# An antibody Fv against a bacterial DUF6434 protein, mutation by mutation

## The starting design

The starting design was an antibody Fv, with a heavy chain (HC) and a light chain (LC), set against a largely helical face of a bacterial DUF6434 domain-containing protein. Nothing here was measured: all structures and binding effects are computational predictions.

Target sequence: MNKDQKTSPENINWHSATLTRETPITESYKHTQNVRRFMKLQCGEHFKFNRDFMSWIKNGTPKTLGDVADQWLHQEMTNKK

Starting Fv: VH: QVQLQQSGSELVRPGASVKLSCKASGYTFTSYYMHWVKQRPGQGLEWIGTIITKFGFAYYDEKFKNKATLTVDTSSSTAFMQLSSLTSEDSAVYFCTRAGRGSTSGATFAYWGQGTLVTVSA VL: QAVVTQESALTTSPGETVTLTCRSSTGADLENHLANWVQEKPDHFFTGLIGDTNNRLPGVPARFSGSLIGHKAALTITGAQTEDESVYFCALTDGPRAVFGGGTKLTVL

Numbering runs sequentially along each chain, without an antibody numbering scheme. Binder residues are marked HC or LC; unmarked residues belong to the target.

CDR-H2 lay along a target helix, with HC Ile52, HC Phe55, HC Phe57 and HC Tyr59 covering Asp70, Leu73, His74 and Met77. HC Lys54 formed a salt bridge with Asp67, and HC Tyr33 hydrogen-bonded to Asp70. CDR-H3 reached Arg21, while the light chain met Lys40, Leu41, Glu45 and Leu73.

Each step was compared with the reference, the best design up to that point.

## Step 1: LC R97K

LC Arg97, in CDR-L3, had no steady contact with the target. Carrying R97K, the binder was predicted to attach more firmly, and this variant became the reference.

The lysine made no steady contact either. Elsewhere, HC Tyr32 gained a hydrogen bond to Glu22, HC Tyr33 shifted its packing from Leu73 to Arg21 and Asp70, and the contacts of HC Tyr59 with Glu76 and HC Arg101 with Arg21 lapsed. Any benefit was presumably indirect; the contacts did not explain it.

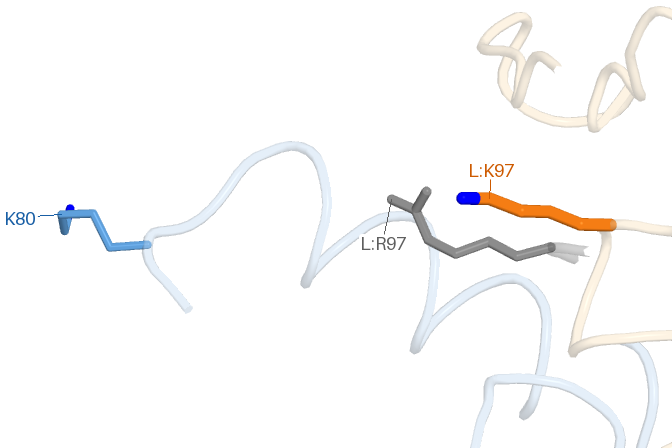
LC R97K with target Lys80, showing the old side chain in gray, the new one in orange and target residues in blue. In every panel, a dashed line is a polar contact in that particular model; the text follows the consensus of the predictions, so the two can differ.

## Step 2: LC G95S

LC Gly95, also in CDR-L3, only grazed the stretch from Leu41 to Gly44. If G95S were made, binding would probably be severely compromised, so the reference stood.

The serine hydrogen-bonded to the backbone of Leu41 and Gln42, but HC Ser105 lost its backbone hydrogen bond to Gln42 and HC Phe57 left Leu73. Even a small side chain may have crowded this spot, or the loop may have needed glycine's backbone freedom. New hydrogen bonds do not guarantee a better interface.

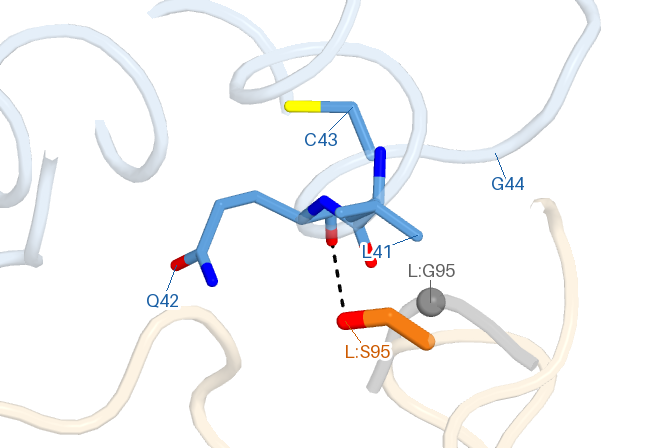
LC G95S beside target Leu41, Gln42, Cys43 and Gly44.

## Step 3: HC F57T

HC Phe57, in CDR-H2, rested against Leu73, His74 and Met77. In the presence of F57T, predicted binding appeared enhanced, and the mutation joined LC R97K in the reference.

The threonine kept the Met77 contact and hydrogen-bonded to His74. Neighbouring HC Tyr59 gained packing against Leu73 and a hydrogen bond to its backbone, although HC Tyr32 let go of Glu22. A smaller, polar side chain probably suited the histidine while leaving the tyrosine room to settle.

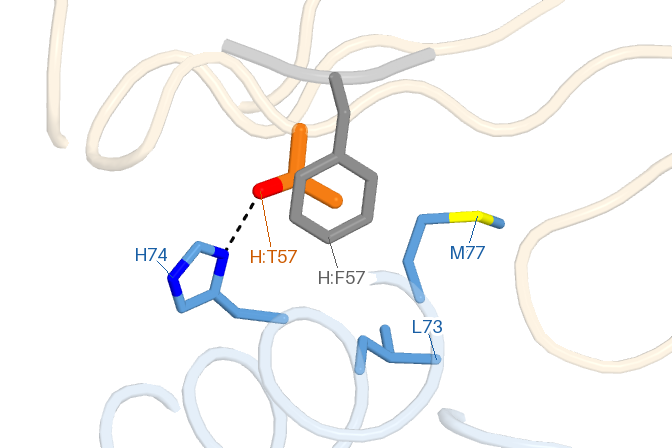
HC F57T with target Leu73, His74 and Met77.

## Step 4: HC Y59W

HC Tyr59 lay against Leu73 and Met77 and hydrogen-bonded to the Leu73 backbone. No effect on affinity was expected from Y59W, and the tyrosine was kept.

Tryptophan covered the same residues without the hydrogen bond, and HC Ile52 lost touch with Leu73. The larger ring may have made up for those losses, which suggests that aromatic cover mattered more than the hydroxyl.

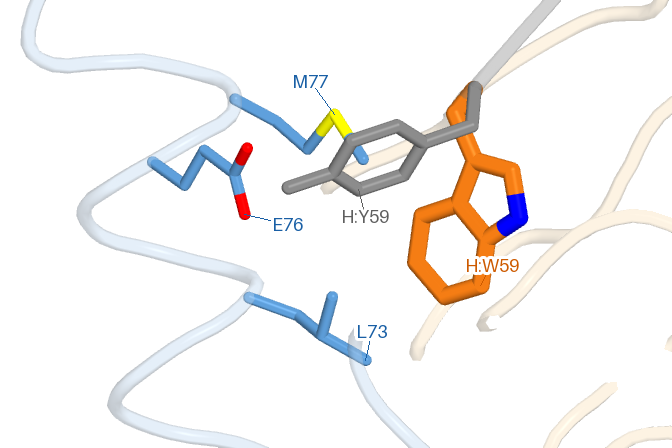
HC Y59W with target Leu73, Glu76 and Met77.

## Step 5: HC S103Q

HC Ser103, in CDR-H3, made a backbone-to-backbone hydrogen bond with Arg21. Introduced into the reference, S103Q produced no net change in computed binding and was not adopted.

Glutamine made the same bond and added nothing. A main-chain interaction can survive a side-chain swap, which probably explains the indifference.

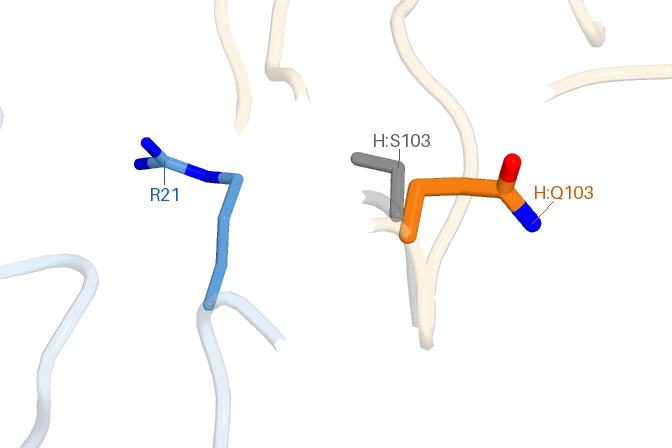
HC S103Q beside target Arg21.

## Step 6: LC P96Y

LC Pro96, in CDR-L3, nestled against Cys43 and Leu73. The P96Y variant was predicted to bind far less strongly than the reference and was set aside.

Tyrosine still reached Leu73 but no longer Cys43, and HC Tyr33 lost a hydrogen bond to Arg21. The compact proline probably supplied a close fit and a loop shape that tyrosine could not reproduce.

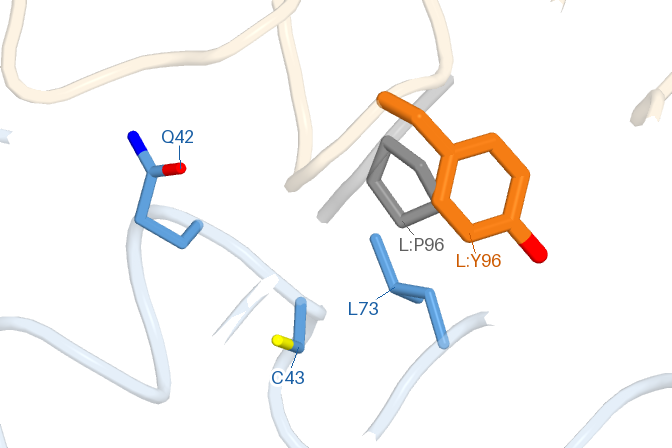
LC P96Y with target Gln42, Cys43 and Leu73.

## Step 7: LC N32T

LC Asn32, in CDR-L1, leaned on Glu45 and hydrogen-bonded to it. Carrying N32T, the binder was expected to attach about as firmly as before, so the asparagine stayed.

Threonine reproduced these interactions, while LC Asp29 came near the like-charged Glu45. Either small hydrogen-bond donor seemed adequate for this carboxylate.

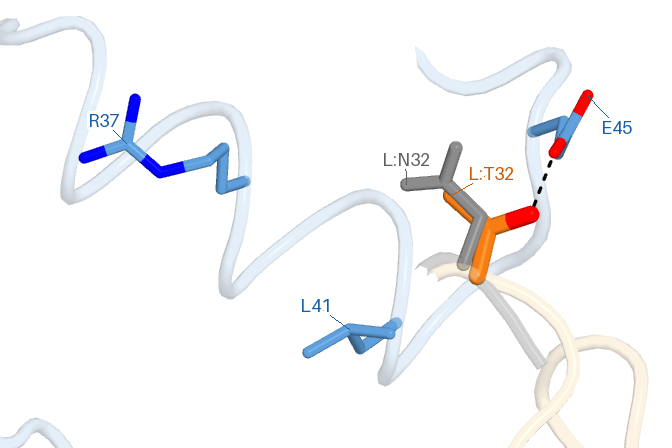
LC N32T with target Arg37, Leu41 and Glu45.

## Step 8: LC E31K

LC Glu31, in CDR-L1, merely brushed Leu41. If E31K were made, binding would probably be untouched, and the mutation was not carried forward.

Lysine was just as peripheral. With no charged partner engaged by either residue, reversing the charge apparently mattered little.

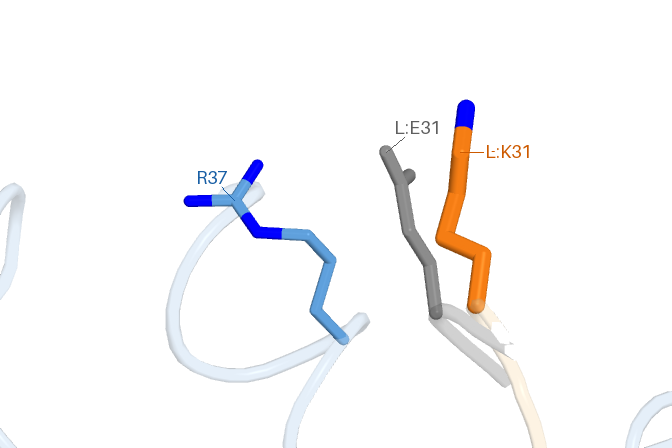
LC E31K with target Arg37.

## Step 9: LC P96S

This step replaced LC Pro96, still against Cys43 and Leu73, with a small polar residue. In the presence of P96S, modelled binding appeared diminished, and the proline was retained.

Serine only skimmed Cys43 and Gly44 and missed Leu73. The heavy chain also lost hydrogen bonds, from HC Tyr33 to Arg21 and from HC Tyr59 to the Leu73 backbone, along with the HC Ile52 contact with Asp70. Since both a larger and a smaller replacement fared worse, bulk alone was unlikely to be the problem. Proline's rigid, nonpolar ring was the likelier asset.

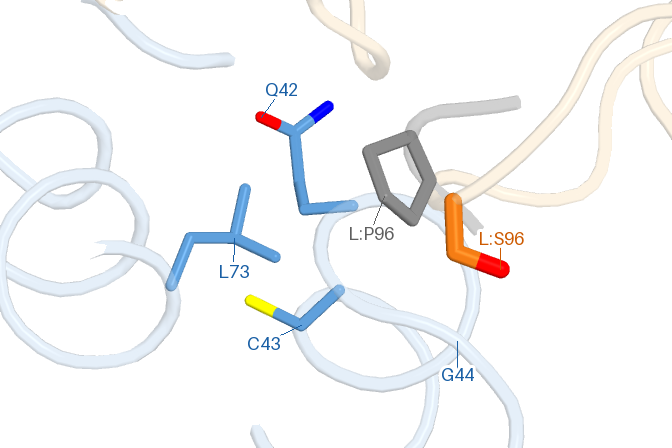
LC P96S with target Gln42, Cys43, Gly44 and Leu73.

## Step 10: HC Y33R

HC Tyr33, in CDR-H1, hydrogen-bonded to Arg21 and Asp70 and lay against them and Leu73. The predicted effect of Y33R on affinity was beneficial, and it entered the reference alongside LC R97K and HC F57T.

Arginine formed a salt bridge with Asp70 and hydrogen-bonded to the side chain and backbone of Gln42. HC Gly106 gained a backbone-to-backbone bond with Leu41, while HC Thr104 left Phe38. The long, positively charged side chain could engage an acid and a neighbouring helix together, which probably outweighed the lost packing and the nearby positive charge of Arg21.

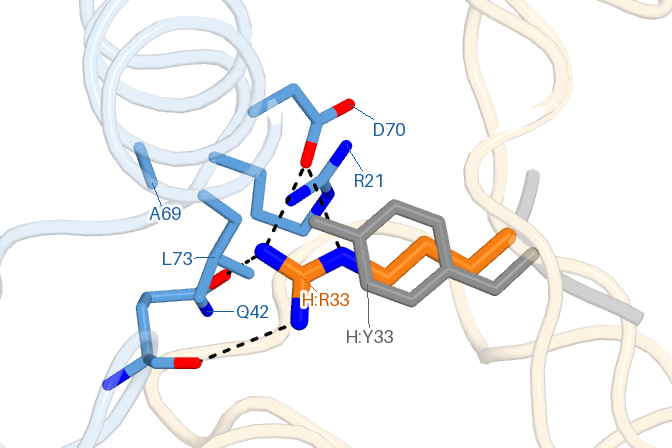
HC Y33R among target Arg21, Gln42, Ala69, Asp70 and Leu73.

## Step 11: LC L34Q

LC Leu34, in CDR-L1, sat against Leu41. Introduced into the reference, L34Q produced no net change in predicted binding, so the leucine remained.

Glutamine kept the contact, perhaps through the nonpolar stem of its side chain. This spot did not seem to demand a fully hydrophobic partner.

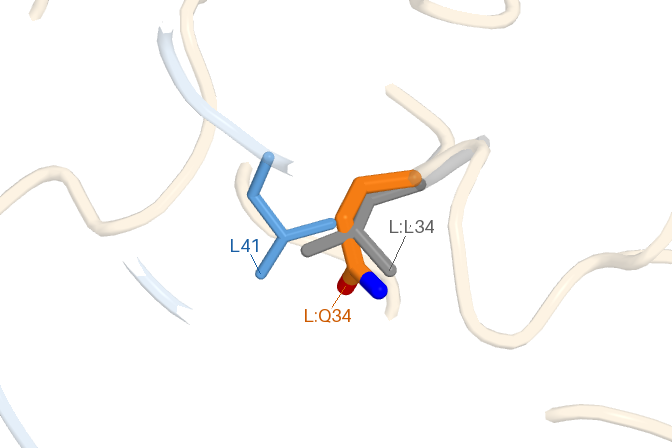
LC L34Q beside target Leu41.

## Step 12: HC R101P

HC Arg101, in CDR-H3, rested against Glu22. The R101P variant was computed to bind about as strongly as the reference, which was left unchanged.

Proline hardly reached Glu22, but HC Tyr32 regained its hydrogen bond to that residue. The arginine had formed no salt bridge there, so there may have been little to lose.

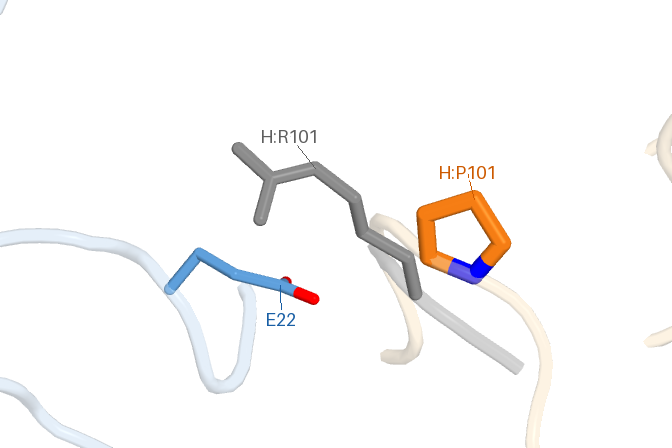
HC R101P beside target Glu22.

## Step 13: HC G106H

HC Gly106, in CDR-H3, was hydrogen-bonded to Leu41, backbone to backbone. Carrying G106H, the binder was predicted to attach with roughly equal firmness, and the glycine stayed.

Histidine gave up that bond, pressed against Phe38, Leu41 and Gln42, and hydrogen-bonded to Gln42. Elsewhere, HC Tyr32 bonded to Glu22 and HC Thr57 lost its packing against His74. Gains and losses plausibly cancelled.

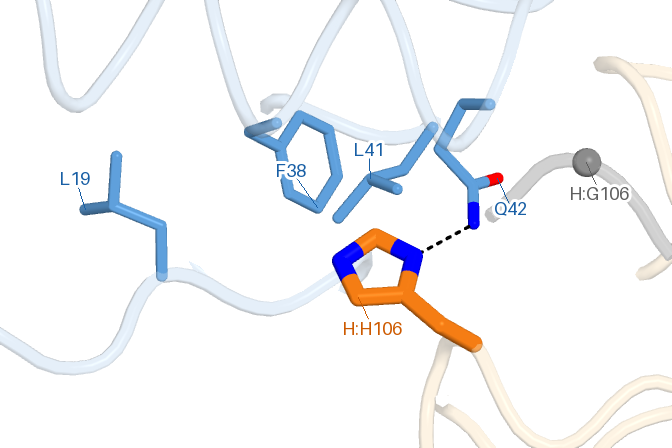
HC G106H with target Leu19, Phe38, Leu41 and Gln42, the old binder laid onto the new pose.

## Step 14: HC F55W

HC Phe55, in CDR-H2, covered Asp70, Gln71 and His74. If F55W were made, binding would probably be little altered, so the phenylalanine was kept.

Tryptophan retained Gln71 and His74 but left Asp70, and the salt bridge from HC Lys54 to Asp67 disappeared. Either the bigger ring compensated or that bridge contributed little.

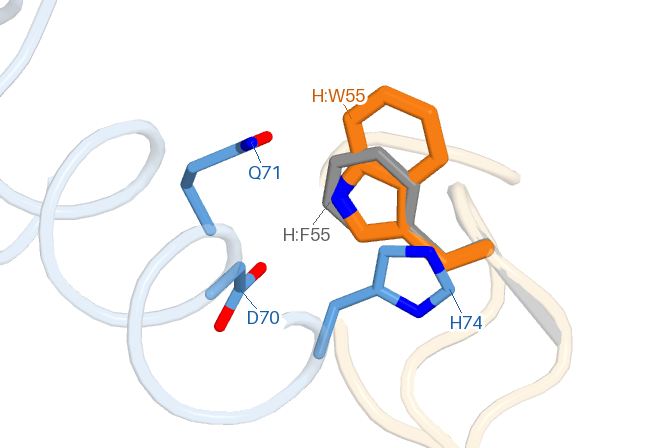
HC F55W with target Asp70, Gln71 and His74.

## Step 15: HC I52L

HC Ile52, in CDR-H2, touched Asp70 and Leu73. In the presence of I52L, computed binding appeared unaffected, and the reference held.

Leucine met the same residues, suggesting that a nonpolar side chain of this size served regardless of where it branched.

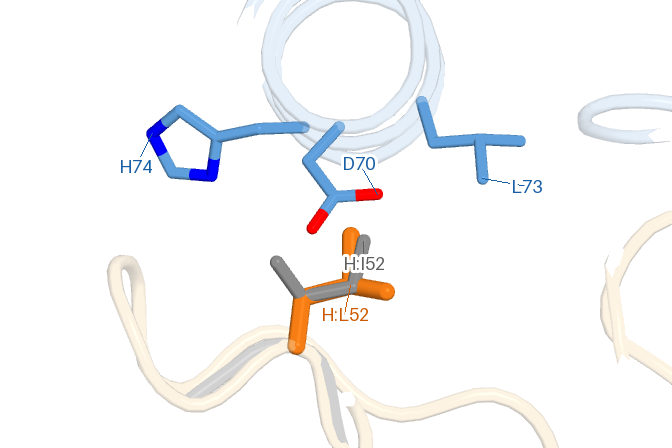
HC I52L with target Asp70, Leu73 and His74.

## The final design

The best design overall combined LC R97K + HC F57T + HC Y33R. It was predicted to bind far better than the start, and its interface was modelled with confidence.

Final Fv: VH: QVQLQQSGSELVRPGASVKLSCKASGYTFTSYRMHWVKQRPGQGLEWIGTIITKFGTAYYDEKFKNKATLTVDTSSSTAFMQLSSLTSEDSAVYFCTRAGRGSTSGATFAYWGQGTLVTVSA VL: QAVVTQESALTTSPGETVTLTCRSSTGADLENHLANWVQEKPDHFFTGLIGDTNNRLPGVPARFSGSLIGHKAALTITGAQTEDESVYFCALTDGPKAVFGGGTKLTVL

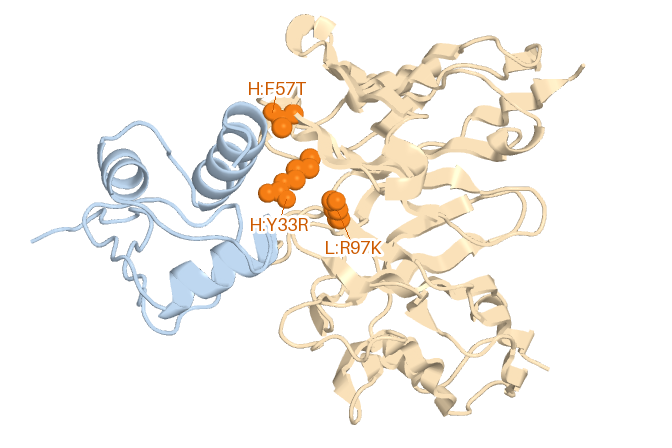
The final complex, with the target in pale blue, the binder in pale orange and the side chains that differ from the start as orange spheres.

## What this target wants from a binder

The predictions favored a mixed surface along the helix from Asp67 to Met77. Arginine at HC 33 paired with Asp70 and bridged to Gln42, and a small polar threonine at HC 57 suited His74. Around them, aromatics at HC 55 and HC 59 and an aliphatic residue at HC 52 covered Asp70, Gln71, Leu73, His74 and Met77, with no expected gain from moving to tryptophan.

CDR-H3 held Arg21, Glu22, Leu41 and Gln42 largely through its backbone, and the side-chain changes tried there were neutral. CDR-L1 was similarly tolerant, accepting either asparagine or threonine at LC 32 for Glu45.

In CDR-L3, the predictions favored lysine over arginine at LC 97, for no evident reason, and above all keeping glycine at LC 95 and proline at LC 96. The changes they argued against were adding a side chain beside the Leu41 to Gly44 stretch at LC 95 and replacing the proline that fitted against Cys43 and Leu73.